# Reshaping a minibinder for a Rhodococcus anti-sigma factor

Our target is an anti-sigma factor from Rhodococcus, possibly just one domain of it: MTTFDRSISTPLTRMAELTVPAVPSQLGVLRAVTRLGARQLRLSNDARADLVLAVDEAAGTLLGIARSPSSLSCTLEITTGEVFTAAVSATAREPLGPTTCSFEWFVLQALVDGVTVEQCPQVGNDNWSVRIVLEKALGTA

Our starting design is a 67-residue minibinder: SNLDAIASAYKKGKALLEGYDKWLERRYESLKGMSEEDRELVLFRMEKVAEPVEVVKEAVEAIEKAQ

A model of the two together, with the target as the first chain:
Amino acid sequence: MTTFDRSISTPLTRMAELTVPAVPSQLGVLRAVTRLGARQLRLSNDARADLVLAVDEAAGTLLGIARSPSSLSCTLEITTGEVFTAAVSATAREPLGPTTCSFEWFVLQALVDGVTVEQCPQVGNDNWSVRIVLEKALGTA
Amino acid sequence: SNLDAIASAYKKGKALLEGYDKWLERRYESLKGMSEEDRELVLFRMEKVAEPVEVVKEAVEAIEKAQ
């Protein structure tokens, strides 16, 4: 039974991955890559600014708990047709807690459509793997 | 109780407003290290963060006036 699987005008999915030292001076690289991705999708100035600020906030939040020295990793995924996803991760000395994220969490929720935290303790040490996933629905008009 | 819920919401609202003030200080400080393009984007969108904060300010003020 052959299906009519048409990827019906769906844009090609794209990914960017980068890893930088977990220090404040490297946040500009994350902002630049996010800005370039948003330009390729021809997002409105508003949506582009929202994404850049959201990535900056998420990465800055992770810097506050990151081991020293360590790296920030960022993955940008452009789901064909509808959704931009940015995921920022770090090796942290502690998990994100409600009180450490109260206003920053509010900021992220004001800028994007979905915010998810994925965190777990690493095996064999006192570190945590912490990842913040940001989703922005981009509209087709 | 309803009074406990209102008191809890008021306390959370006041804490959020204090967090906003601290967040603003951090944002203005971080702008010093940004490129001109990044600075313009961040400043432009800080107003989007202010919109829901204004809603919280109005709610807190309403509770205070009802005292």

Let's get our bearings on the target. The site is mostly helical, with one hydrophobic patch at F103, F106 and V107 and another at A49, V52 and L53. Around them lie the acidic D46, D50, D56, E57 and E104, and off to one side the basic R31 and R35. The binder meets this surface with two helices.

Every structure and every change in binding here is computed, and none has been confirmed by measurement. Each trial makes one or more swaps in the binder and is compared with the best design so far.

## 1. R27K/P52A

We begin with the binder's R27, in helix 1, which forms salt bridges with the target's D56 and E57, and P52, in helix 2, which rests on the target's F106. Taken as a pair, R27K/P52A may well bind more tightly than the starting design, by prediction, so we keep both swaps.

K27 holds the same bridges, A52 still touches F106, and the binder's V56 now reaches that ring too. Removing a proline may let helix 2 settle better, though we can't separate the two effects.

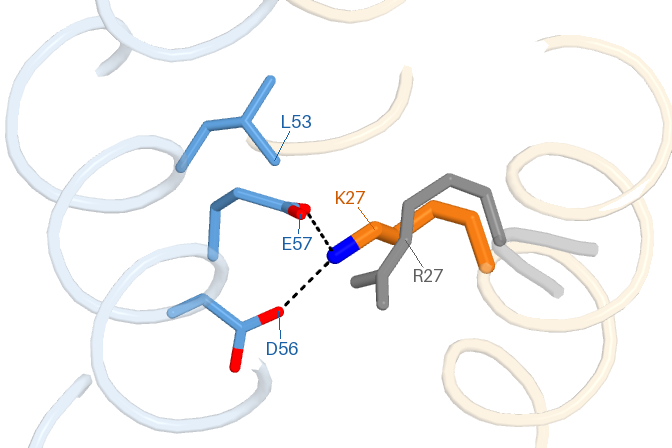
R27K beside the target's L53, D56 and E57, with the old side chain gray, the new one orange and target residues blue. Each close-up shows one of several predicted models, with close polar atoms joined by dashes; the text counts only contacts that most of the models share.

## 2. M34D

The binder's M34 sits in the loop between the helices, against the target's R31. When binding is computed for M34D, the swap hurts, and we leave it behind.

D34 does form salt bridges with R31 and R35. But the binder shifts: its Y20 gains the target's V107, while its R45 stops packing against the target's A49, D50 and L53. The new charge pairs may come at the expense of helix 2's fit.

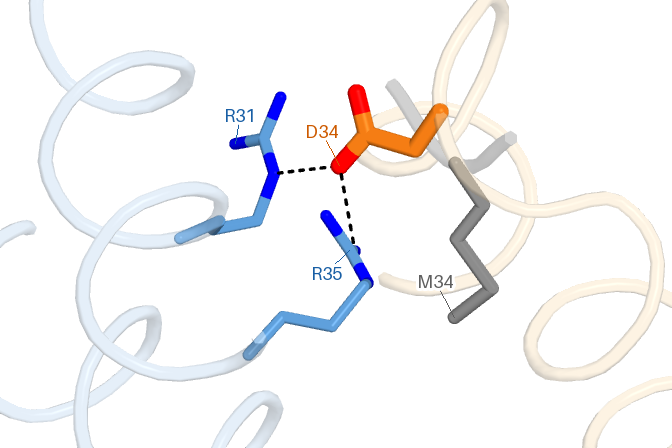
M34D near the target's R31 and R35, with the old binder laid onto the new pose.

## 3. E37D

In helix 2, the binder's E37 lies along the target's R35 and pairs with its charge. E37D is worth a look because it hardly moves predicted binding. We stay with E37.

The shorter aspartate makes no lasting contact with the target, which suggests that this salt bridge contributes little.

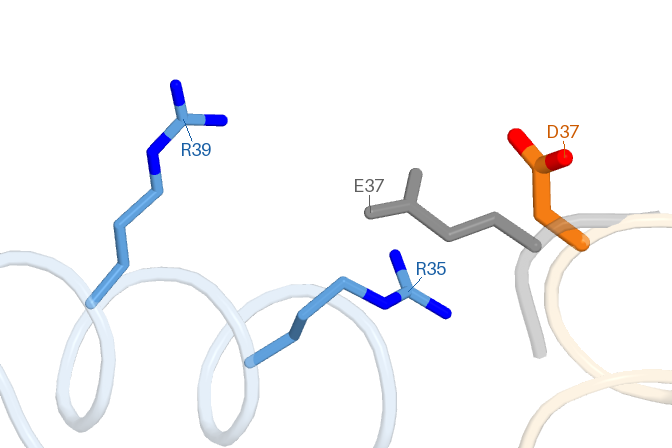
E37D with the target's R35 and R39.

## 4. V42M/F44Y/R45L

Now to the middle of helix 2. The binder's V42 only grazes the target's L53, and F44 touches A49. R45 bridges to D46 and D50 while lying across A49, L53 and L111. With V42M/F44Y/R45L in place, the binder is predicted to bind better, and all three swaps go forward.

M42, Y44 and L45 all pack against L53. Y44 also keeps A49 and hydrogen-bonds to D50, and L45 touches L111. The binder's L41 gains L53 and its K48 gains L111, although its K27 lets go of D56. Hydrophobic cover around L53 seems to outweigh the lost salt bridges, but no single swap can take the credit.

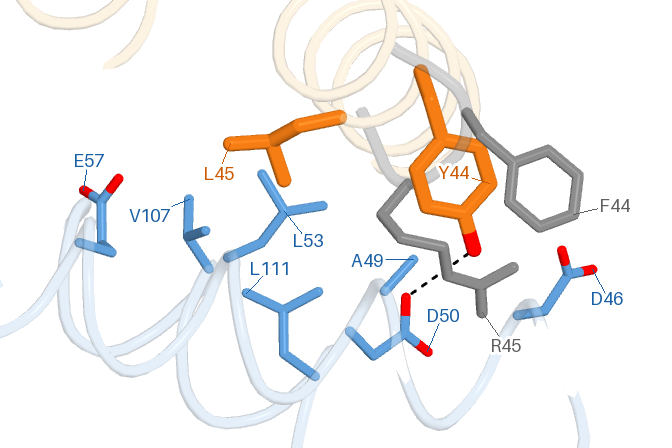
R45L and F44Y among the target's D46, A49, D50, L53 and L111.

## 5. E37M

We return to the binder's E37, still paired with the target's R35. Here's the takeaway for E37M: predicted binding holds steady, and we don't adopt it.

Methionine lies against R35 with no salt bridge. As with aspartate, giving up that charge pair appears to cost little.

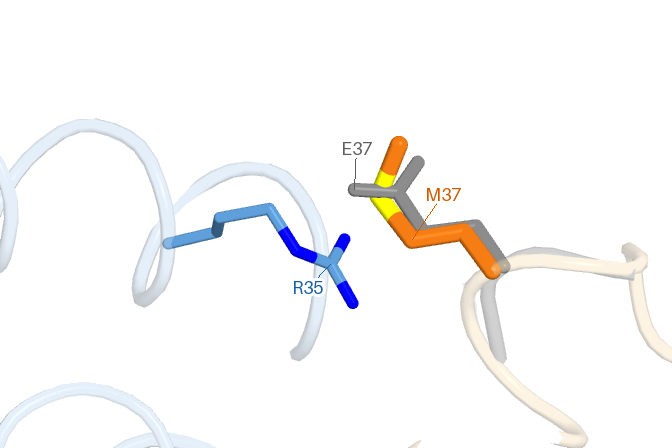
E37M beside the target's R35.

## 6. L45M

The binder's L45 nestles against the target's L53 and L111. Taken alone, L45M is expected to bind less tightly than the best design so far, so leucine stays.

Methionine reaches the same residues, but the binder's K48 loses its touch on L111. Perhaps compact, branched leucine fits this spot more snugly than a flexible chain does.

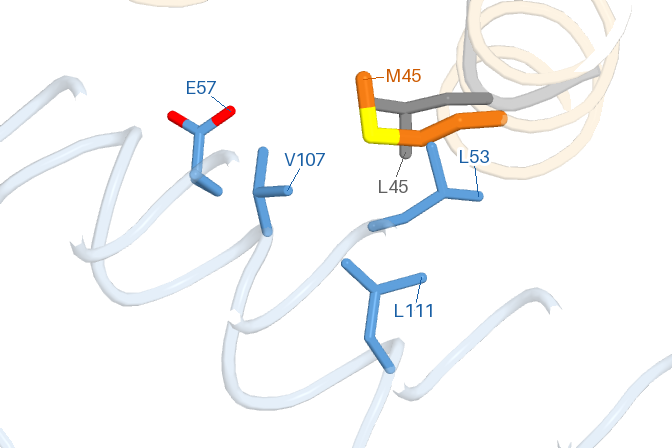
L45M with the target's L53, V107 and L111.

## 7. Y20E/L41I/L45F

The binder's Y20, in helix 1, leans on the target's F103. In helix 2, L41 covers A49, V52 and L53, and L45 meets L53 and L111. Evaluated in the model, Y20E/L41I/L45F hurts binding and is set aside.

E20 still touches F103, I41 misses V52, and F45 adds V107. Meanwhile the binder's Y44 and K48 lose their polar links to the target's D50, and Y44 leaves L53. The new shapes may unsettle their neighbors, and glutamate is probably a poor partner for an aromatic ring.

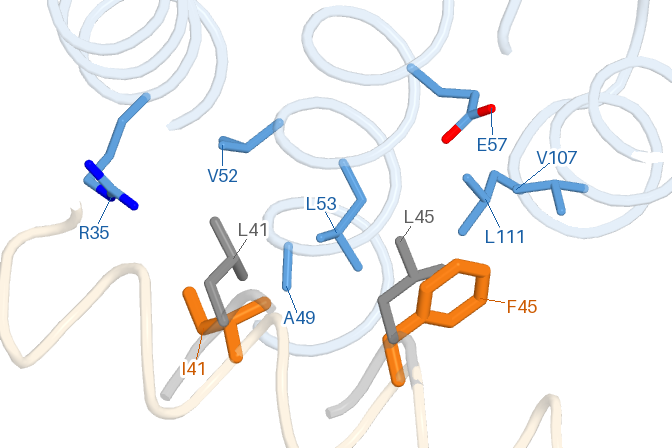
L41I and L45F facing the target's A49, V52, L53, V107 and L111.

## 8. L41V

Now the binder's L41 changes by itself, starting from the same hold on the target's A49, V52 and L53. L41V deserves a look because it impairs predicted binding. We keep leucine.

Valine reaches only L53. The binder's Y44 also loses D50 and L53, and its L45 loses L111. Leucine's length and shape seem to support the packing of this whole stretch.

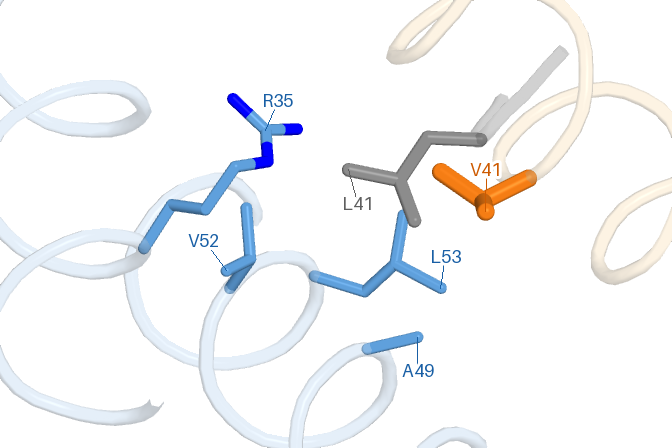
L41V near the target's A49, V52 and L53.

## 9. W23K/K27N

Over in helix 1, the binder's W23 hydrogen-bonds to the target's E57 and packs against it, F103 and V107. K27 forms a salt bridge with the same E57. With W23K/K27N in place, the binder is predicted to bind far worse, and we discard the pair.

The variant can't be placed reliably on the target, so we have no new contacts to read. Plausibly, losing a large ring and a salt bridge together removes the anchor for helix 1.

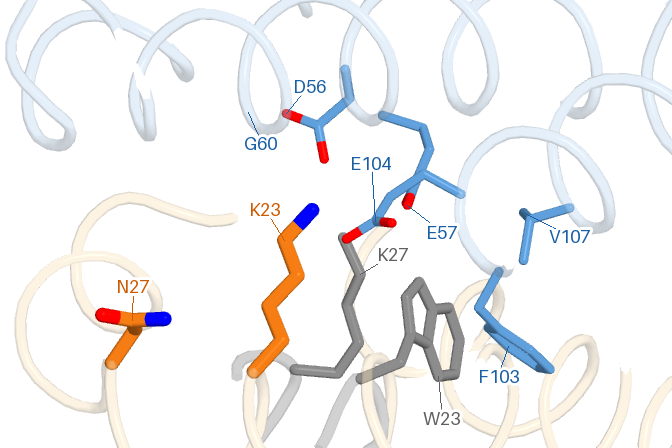
W23K and K27N laid onto the earlier design's pose, near the target's D56, E57, F103 and V107.

## 10. D38E/Y44R/K48G

These swaps all fall in helix 2. The binder's D38 bridges to the target's R31 and R35. Y44 packs on A49 and L53 and hydrogen-bonds to D50, while K48 pairs with D50 and touches L111. The takeaway for D38E/Y44R/K48G is that computed binding deteriorates, so none is kept.

E38 preserves its bridges, though the neighboring E37 loses R35. R44 turns to the target's D46, and G48 makes no stable contact. Abandoning D50 is a likely cost, and glycine may also loosen the helix.

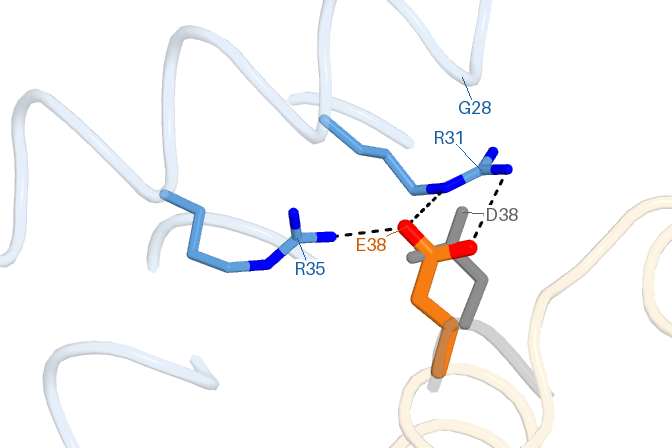
D38E with the target's R31 and R35.

## 11. V49M

The binder's V49, in helix 2, touches the target's F103 and V107. On its own, V49M may well bind more tightly than the best design so far, the prediction says, and we carry it forward.

Methionine keeps those partners and extends to F106 and A110. Since this is a lone swap, we can credit it directly. The longer side chain probably fills hydrophobic space that valine leaves open.

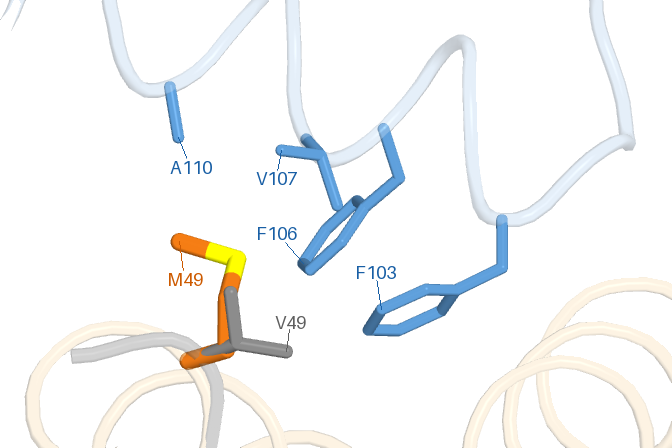
V49M against the target's F103, F106, V107 and A110.

## 12. L16F/L41R

The binder's L16, in helix 1, sits against the target's F103 and F106, while L41 contacts A49 and V52. Binding is modelled for L16F/L41R, and the pair hurts it. We keep neither.

F16 touches the same rings. R41 gains a salt bridge to D46 but gives up V52, and the binder's Y44 loses D46, A49 and its hydrogen bond to D50. Every replacement of L41 we have seen coincides with losing V52 and that bond, which makes R41 the likelier culprit.

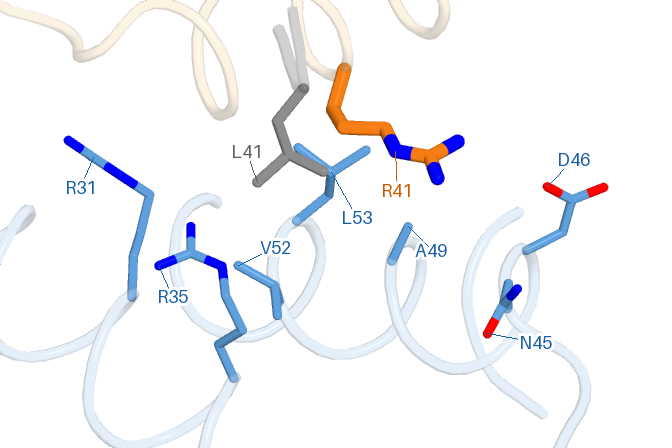
L41R among the target's D46, A49, V52 and L53.

## 13. G19A

The binder's G19, in helix 1, just brushes the target's F103. G19A is worth a glance because it leaves predicted binding about where it is. Glycine stays.

Alanine hardly reaches F103 either, although the binder's W23 picks up the target's E104. An extra methyl group here seems to bury too little to matter.

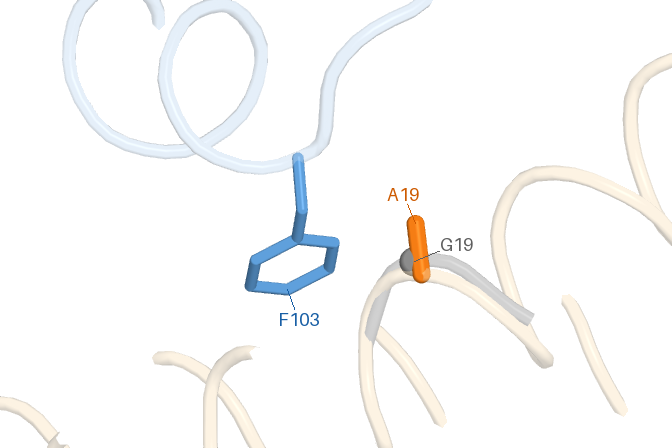
G19A beside the target's F103.

## 14. K11R/D21P

The binder's K11 and D21 are both in helix 1, and neither has a lasting contact with the target. With K11R/D21P in place, the binder is predicted to bind better, so both swaps go forward.

The new residues don't engage the target either, and the binder's Y44 loses some packing on the target's A49 and D50. The contacts don't explain this result. Proline usually disturbs a helix, so I would draw no general rule from it.

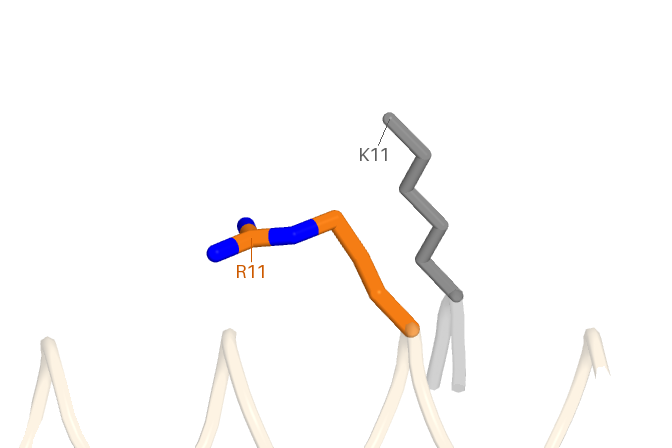
K11R, with no target residue close enough to be drawn.

## 15. K12D/L16M/L45A

In helix 1, the binder's K12 skims the target's loop residues T100 and C101, and L16 rests on F103 and F106. In helix 2, L45 holds L53 and L111. Our takeaway for K12D/L16M/L45A: predicted binding deteriorates, and we pass on it.

D12 only skims C101, M16 loses F103, and A45 loses L111. The binder's Y44 regains A49, but its M42 comes off L53 and its M49 off A110. Thinner packing on both hydrophobic patches is the likely cause.

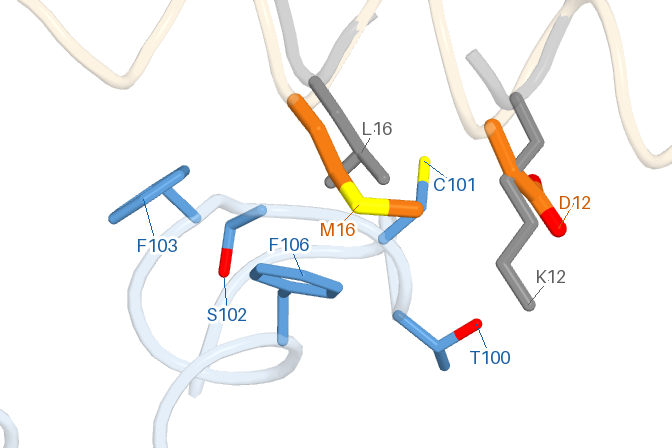
L16M and K12D near the target's T100, C101, F103 and F106.

## 16. L45F/V53R

Again we start from the binder's L45 on the target's L53 and L111, this time along with V53, which touches F103 from further along helix 2. Taken together, L45F/V53R is expected to bind less tightly than the best design so far, and we drop it.

R53 finds no steady partner. F45 adds V107, and the binder's K27 regains D56, but Y44 loses D50 and L53, and K48 loses L111. Both variants containing F45 disturb Y44, which hints at crowding, though F45 is never tested alone.

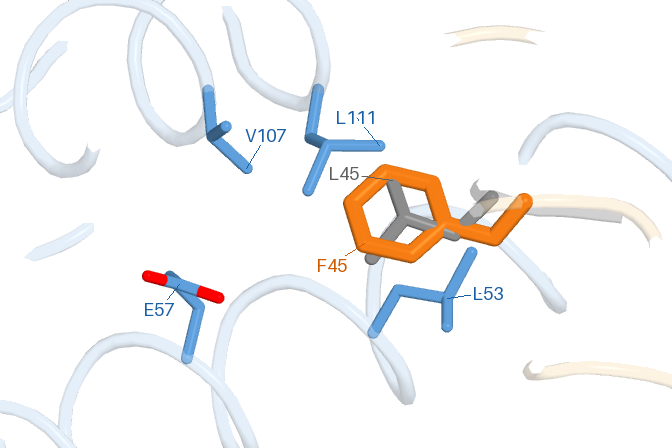
L45F with the target's L53, V107 and L111.

## 17. W23Y/M42R

The binder's W23 hydrogen-bonds to the target's E57 and packs against F103 and V107, while M42 lies on L53. When we compute binding for W23Y/M42R, the pair hurts it, so neither is retained.

Y23 preserves those contacts and adds packing on E57 and E104. R42 trades L53 for a salt bridge to D56, and the binder's M49 loses F106 and A110. The lost hydrophobic packing may outweigh the new bridge, but either swap could be responsible.

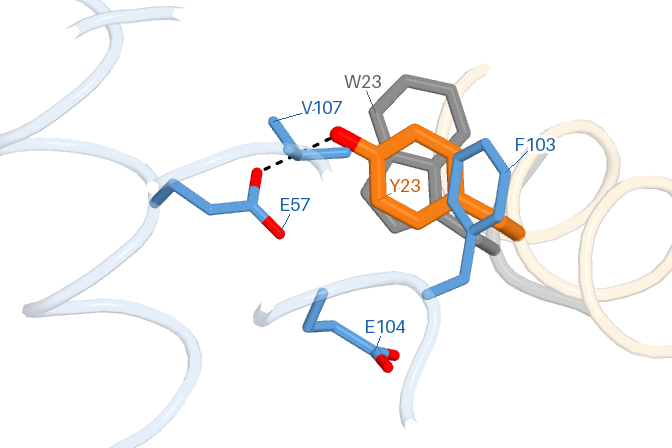
W23Y among the target's E57, F103, E104 and V107.

## 18. K12I/L31A/A59L

The binder's K12 only brushes the target's T100 and C101. L31 in helix 1 and A59 in helix 2 have no stable target contact. K12I/L31A/A59L merits a look because it doesn't appreciably move predicted binding. We don't take it up.

I12 stays just as marginal, and A31 and L59 remain off the interface. Elsewhere, small gains, such as the binder's A15 meeting the target's C101, may offset L41's loss of L53.

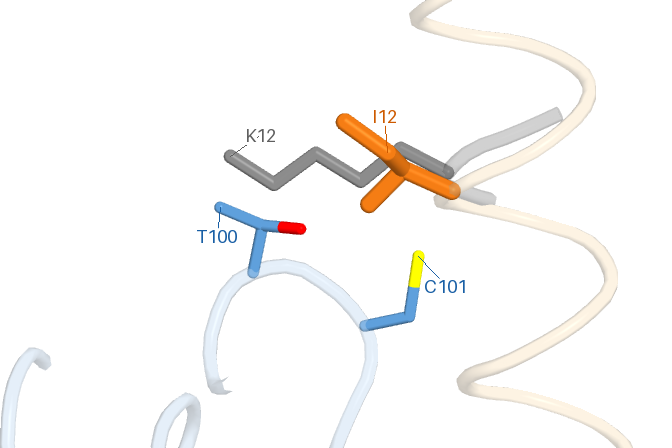
K12I near the target's T100 and C101.

## What this target wants

The best design overall comes from trial 14 and carries K11R/D21P/R27K/V42M/F44Y/R45L/V49M/P52A. Its interface is modelled with confidence, and it is predicted to bind far better than the starting design.

Here is its sequence: SNLDAIASAYRKGKALLEGYPKWLERKYESLKGMSEEDRELMLYLMEKMAEAVEVVKEAVEAIEKAQ

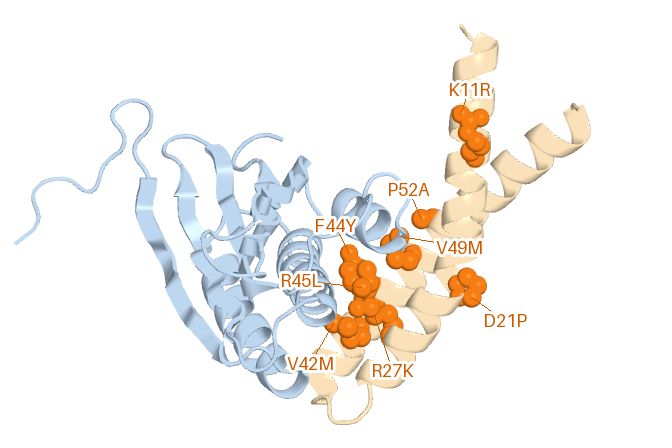
The whole final complex, with the target pale blue, the binder pale orange and the side chains that differ from the start shown as orange spheres.

The predictions favor well-fitted hydrophobic side chains on both patches. Around the target's L53, that means leucines at binder positions 41 and 45, accompanied by M42 and Y44. Around the target's F103, F106 and V107, it means methionine at binder position 49, long enough to reach A110, with L16, Y20, W23, A52, V53 and V56 completing the cover.

The favored design also has polar partners at the rim. The binder's W23 and K27 engage the target's E57, Y44 and K48 engage D50, R26 pairs with E104, and D38 meets R31 and R35. Position 37, by contrast, tolerates losing its salt bridge.

The predictions argue against shortening L41, replacing L45 even with the similar methionine, or removing the ring at 23 and the charge at 27 together. They also caution against trading packing for charge: variants with aspartate at 34, or with arginine at 41, 42 or 44 among other swaps, all gain salt bridges and yet are predicted to bind worse.